Engineer: The target is an RCK N-terminal domain-containing protein from Bacilli, possibly just one domain of it.

Target sequence: MANSHQQQSFAVLGLGKFGMALPMALLQADQDVFLVIDSNEEVVNDVAHLVTHAVIADATDEDELRDLDIGSFDHVFVTMGENVEGSIITTMLAKKIGAPDVTTRANN

Starting nanobody: QVQLVESGGGLVQAGGSLRLSCAASGSISSAIAAGWYRQAPGKQRELVAAISSLGSINYADSVKGRFTLSRDNAKNTVYLQMNSLKPEDTAVYYCNVFSRRDYWGQGTQVTVSS

Where does the nanobody sit?

Analyst: It covers target strands carrying V33, H53 and V55, and a helix and loop stretch from E64 to F73. Numbering is sequential along each chain, without an antibody scheme. Every structure and effect on binding here comes from computation, not experiment. Each step mutates the template, meaning the best design so far.

Engineer: The binder's S52 rests against target V55. Tell me whether S52->E tends to improve or spoil binding.

Analyst: It is predicted to spoil it badly. No reliable pose emerges, but a long, charged side chain probably fits poorly against valine.

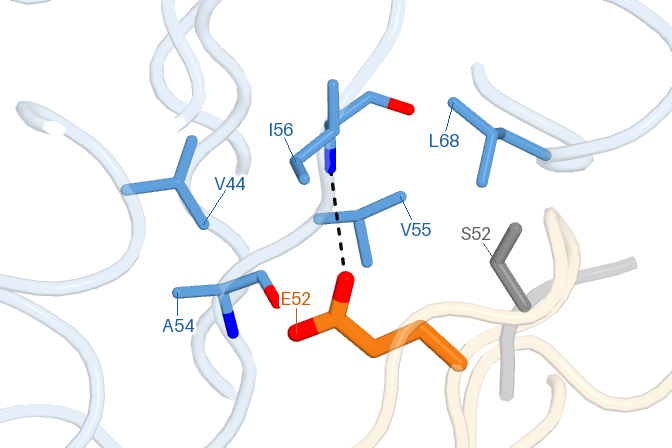
S52->E, with the old side chain gray, the new one orange, and target residues including V55 and I56 blue. Only one of the repeated predictions is pictured each time, with dashes for its possible hydrogen bonds; the text counts only contacts that most of the models share.

Engineer: F98, in CDR3, contacts target V33, H53 and F73. Does F98->L make this a weaker binder?

Analyst: No, a stronger one in the prediction, so L98 enters the template. It keeps target V33 and H53 but lets go of F73. Binder I32 also loses target L35, and binder R100 its salt bridge to target D69. Leucine may fit more easily, though these losses don't explain the gain.

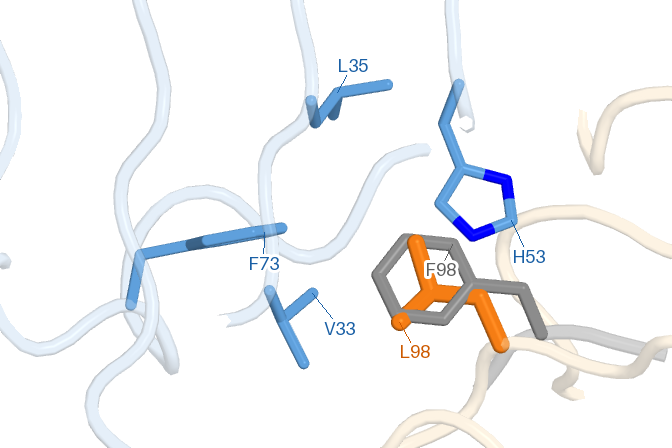
F98->L beside target V33, L35, H53 and F73.

Engineer: Binder R100 now only grazes target S72. How's binding affected by R100->Q?

Analyst: Very negatively, as modelled. The complex has no dependable arrangement, which losing so faint a contact doesn't explain.

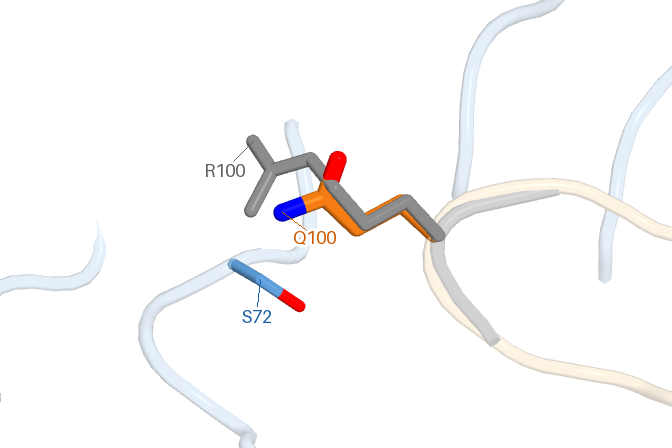
R100->Q overlaid on the earlier pose, near target S72.

Engineer: Binder R101 brushes target Q7 and V33. Does R101->S help or hurt?

Analyst: It hurts predicted binding greatly, leaving the pose uncertain. Arginine may contribute through charge or loop shape.

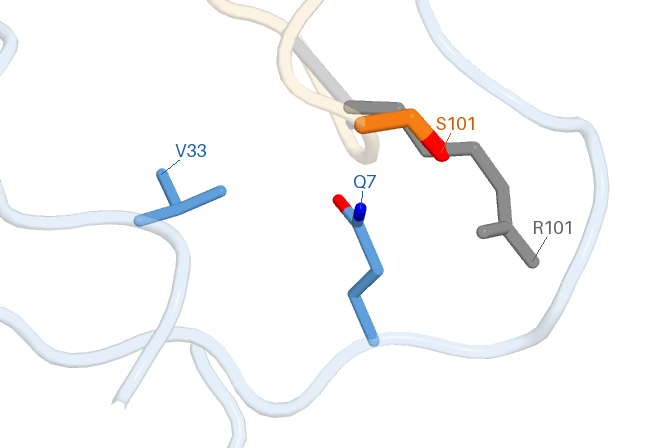
R101->S near target Q7 and V33.

Engineer: S53, in CDR2, hydrogen-bonds to the backbone of target D67. Does S53->K weaken binding?

Analyst: Yes, it is expected to be far weaker, with no convincing pose. Despite the target's acidic residues nearby, lysine probably cannot replace a short hydroxyl reaching the backbone.

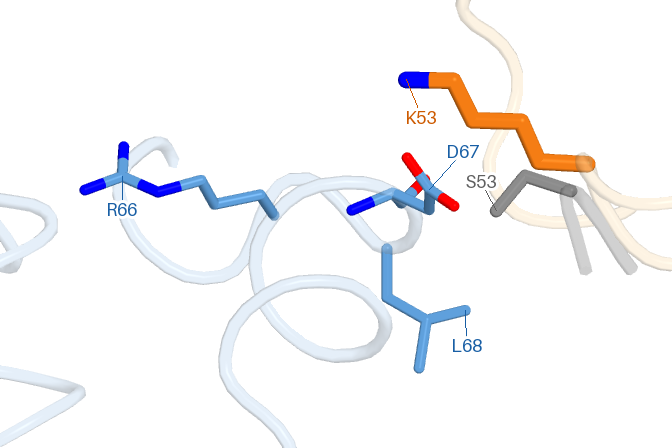
S53->K overlaid on the earlier pose, with target R66, D67 and L68.

Engineer: I32, in CDR1, lies against target L68, D69 and F73, while binder R101 skims target Q7 and V33. How's binding affected by I32->E with R101->Q?

Analyst: Predicted binding falls sharply, and no clear pose forms. A carboxylate beside hydrophobic residues and an aspartate looks unfavorable, but the mutations' effects cannot be separated.

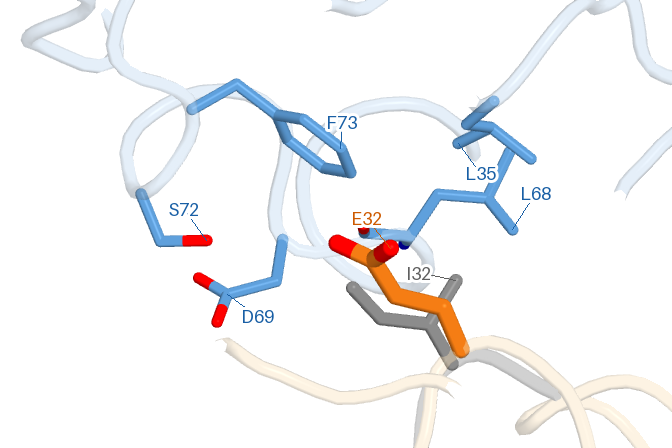
I32->E overlaid on the earlier pose, with target L68, D69 and F73.

Engineer: N58, in CDR2, lightly touches target V44, N45, A48 and A54. Does N58->Y improve or spoil binding?

Analyst: It spoils it severely in the model. The placement is unresolved; perhaps the ring has too little room.

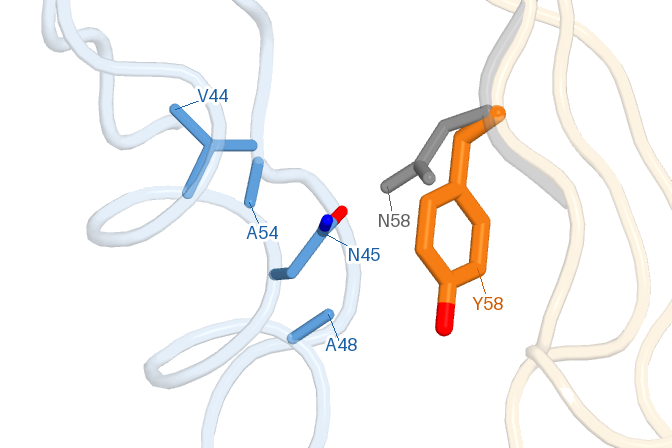
N58->Y overlaid on the earlier pose, with target V44, N45, A48 and A54.

Engineer: Back to binder S53 and its bond to target D67's backbone. Does S53->D make a weaker binder?

Analyst: Yes, much weaker by prediction, with no settled pose. Both charges fare poorly here, suggesting that serine's size and hydroxyl matter.

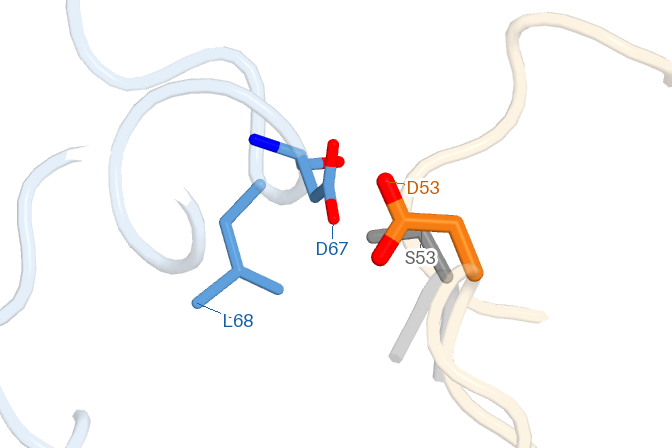
S53->D overlaid on the earlier pose, with target D67 and L68.

Engineer: Binder L98 sits against target V33 and H53. What does L98->P do to binding?

Analyst: It greatly reduces computed binding and yields no trustworthy pose. Proline probably distorts the backbone and lacks leucine's reach.

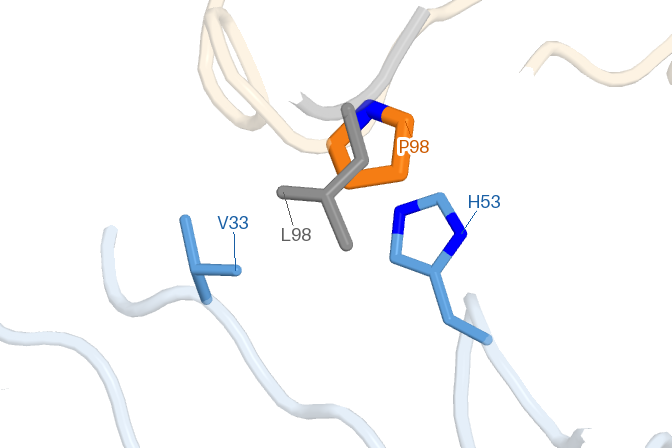
L98->P overlaid on the earlier pose, with target V33 and H53.

Engineer: L54, in CDR2, contacts target A57, E64, D67 and L68. Is L54->V likely to help or harm?

Analyst: It is predicted to help, and V54 joins the template. Valine keeps only target E64 and L68. However, binder S56 now nestles against target I56 and hydrogen-bonds to its backbone. Binder I32 regains target L35, while binder D102 loses target V33. The shorter side chain may let CDR2 settle closer.

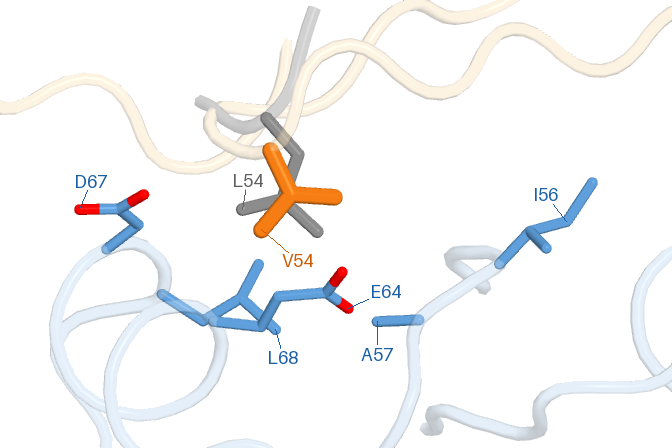
L54->V among target I56, A57, E64, D67 and L68.

Engineer: Binder R101 now just reaches target Q7. Does R101->Y weaken binding?

Analyst: Yes, greatly, in the prediction. Tyrosine also only grazes target Q7, and binder N96 gains a hydrogen bond to target H53. The contacts don't account for the drop.

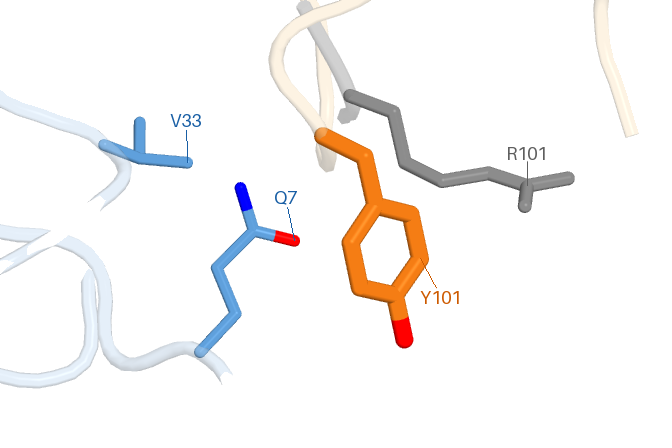
R101->Y near target Q7 and V33.

Engineer: Binder V54 leans on target E64 and L68. How's binding affected by V54->R?

Analyst: Very negatively, as computed, with no credible pose. Arginine could in principle pair with the target's acids, but is probably too bulky here.

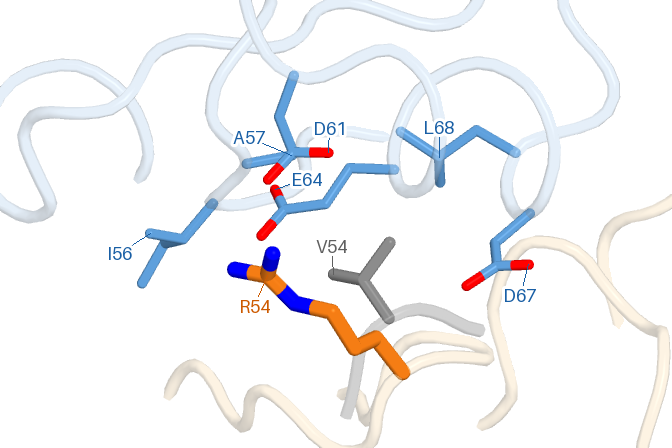
V54->R overlaid on the earlier pose, with target D61, E64, D67 and L68.

Engineer: Binder L98 still contacts target V33 and H53. Tell me whether L98->N improves or spoils binding.

Analyst: It spoils predicted binding badly, and the pose becomes doubtful. Asparagine is near leucine in size but polar, so this patch seems to need hydrophobic contact.

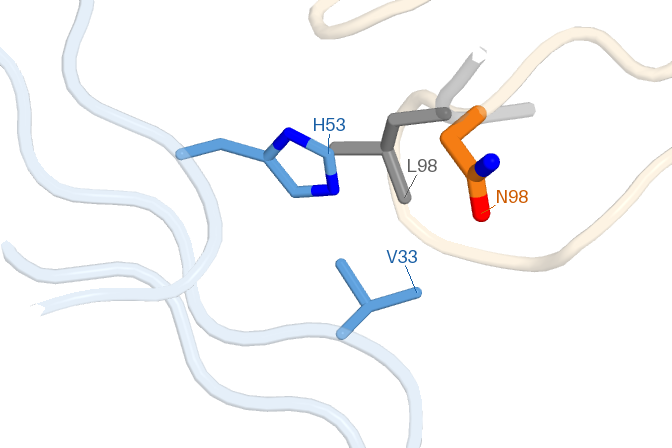
L98->N beside target V33 and H53.

Engineer: A33, in CDR1, scarcely reaches target H53 and V55, and binder R101 grazes target Q7. Does A33->T with R101->Y make a weaker binder?

Analyst: No, a stronger one by prediction, and both enter the template. T33 hydrogen-bonds to target H53, while Y101 only brushes target Q7. Since R101->Y alone does badly on the same template, the gain points to threonine, probably through that new bond.

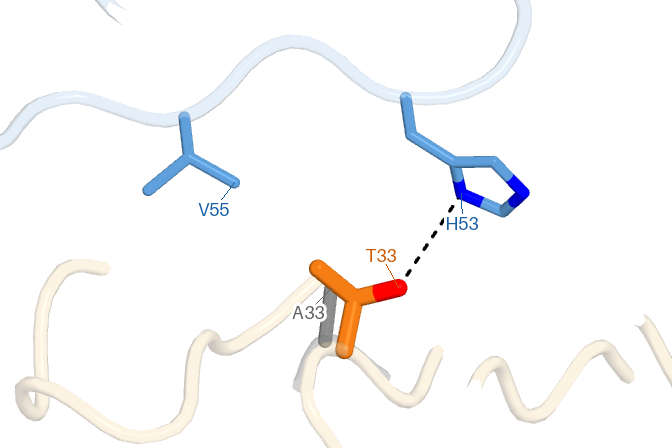
A33->T beside target H53 and V55.

Engineer: A34, in CDR1, has no lasting target contact, while binder V54 touches target E64 and L68. How's binding affected by A34->T with V54->L?

Analyst: Negatively, in the model. T34 makes no consistent contact either. Leucine adds target A57 and D67, but binder S53 and S56 lose their packing against target D67 and I56, respectively. Leucine may displace its neighbors, though this step alone cannot assign blame.

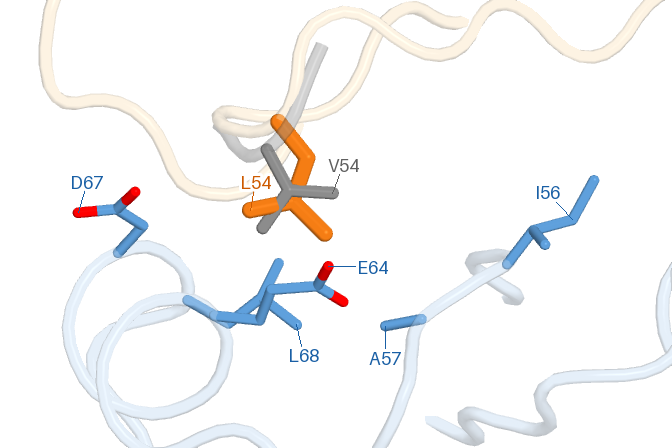
V54->L among target I56, A57, E64, D67 and L68.

Engineer: Binder T33 bonds to target H53, and binder S52 meets target V55. Does T33->I with S52->G help or hurt?

Analyst: The pair is expected to hurt greatly, with no reliable pose. Isoleucine removes a hydrogen-bonding hydroxyl and glycine removes a packing side chain; either could be responsible.

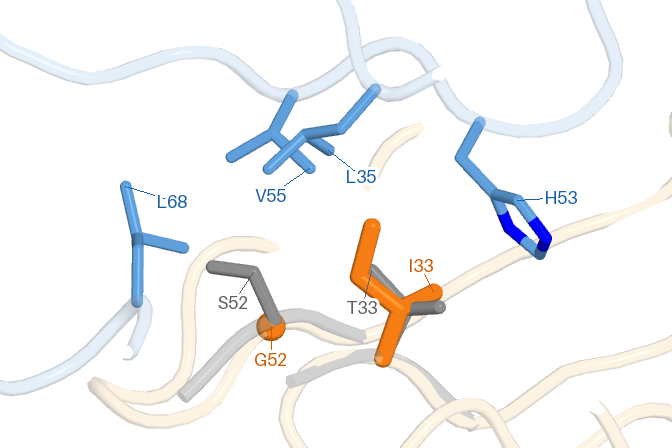
T33->I and S52->G overlaid on the earlier pose, with target L35, H53, V55 and L68.

Engineer: D102, in CDR3, lies against target H53 and hydrogen-bonds to it. Does D102->N weaken binding?

Analyst: Yes, predicted binding is weaker. Asparagine only skims target V33 and H53, suggesting that the carboxylate is the better partner for histidine.

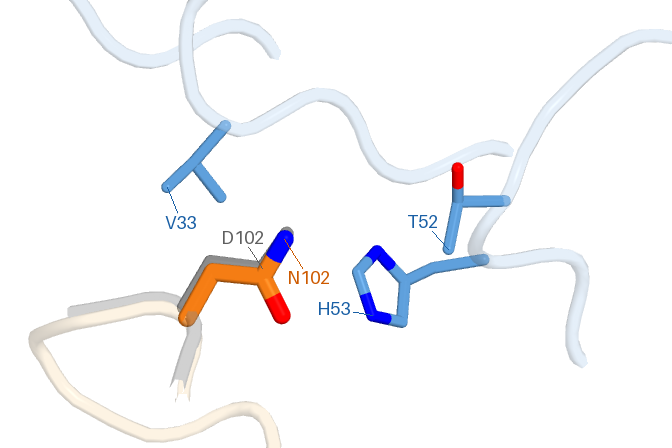
D102->N near target V33, T52 and H53.

Engineer: Binder R100 has no persistent target contact in this template. How's binding affected by R100->H?

Analyst: It isn't, really, in the prediction, so the template keeps arginine. Histidine makes no stable contact either. Given glutamine's poor showing earlier, tolerance may depend on the replacement or the template.

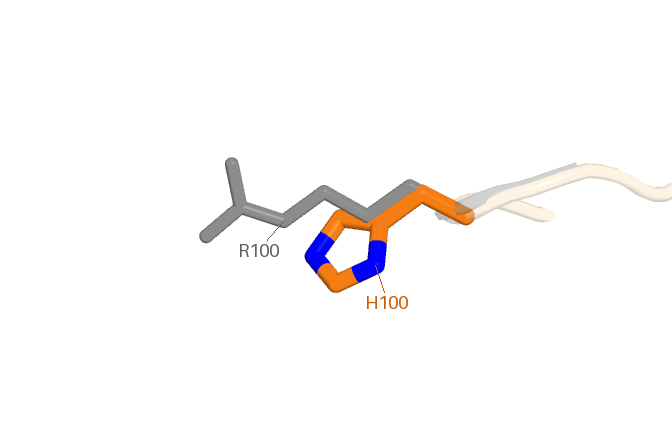
R100->H, with no target residue close enough to draw.

Engineer: Binder V54 rests on target E64 and L68. Does V54->L alone improve or spoil binding?

Analyst: It spoils computed binding severely, leaving no dependable pose. That supports a preference for the shorter valine, though the contacts don't explain why the loss is milder alongside A34->T.

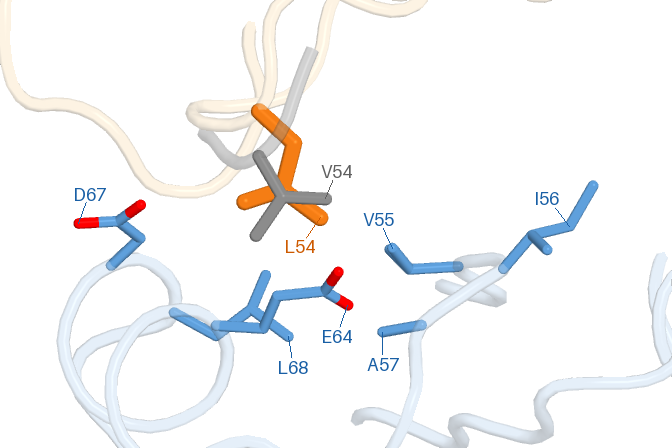
V54->L among target V55, I56, A57, E64, D67 and L68.

Engineer: Which design comes out best?

Analyst: The one carrying A33->T, L54->V, F98->L and R101->Y. Its predicted binding is far better than the starting design's, with moderate confidence in the modelled interface.

Final sequence: QVQLVESGGGLVQAGGSLRLSCAASGSISSAITAGWYRQAPGKQRELVAAISSVGSINYADSVKGRFTLSRDNAKNTVYLQMNSLKPEDTAVYYCNVLSRYDYWGQGTQVTVSS

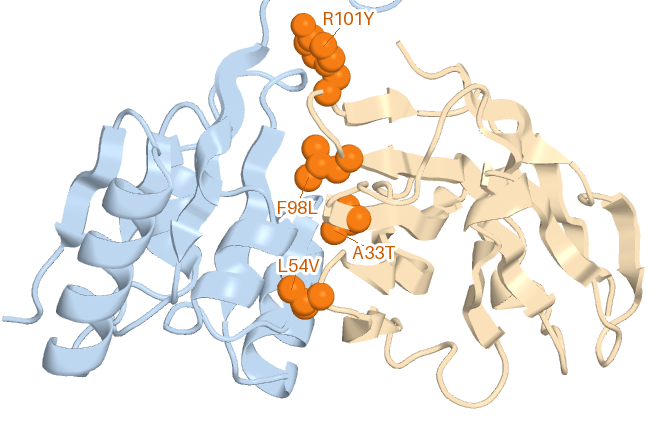
The whole final complex, with the target pale blue, the binder pale orange and side chains that differ from the start as orange spheres.

Engineer: What does this target want from a binder?

Analyst: The predictions favor modest hydrophobic side chains: binder I32 against target L68, D69 and F73, binder V54 against target E64 and L68, and binder L98 against target V33 and H53.

They also favor short polar ones. Binder T33 and D102 both hydrogen-bond to target H53. Binder S53 bonds to the target backbone at D67 and L68, binder S56 does so at I56, and binder S52 fits against target V55. In the framework, Y37 and W104 meet target T52, and binder K64 forms a salt bridge with target E41, although no step tests these framework contacts.

The predictions disfavor large or charged replacements at binder positions 52 to 54, tyrosine at 58, proline or asparagine at 98, and an amide at 102. They also counsel care at binder positions 100 and 101, where a mutation can be costly even though the side chain hardly meets the target.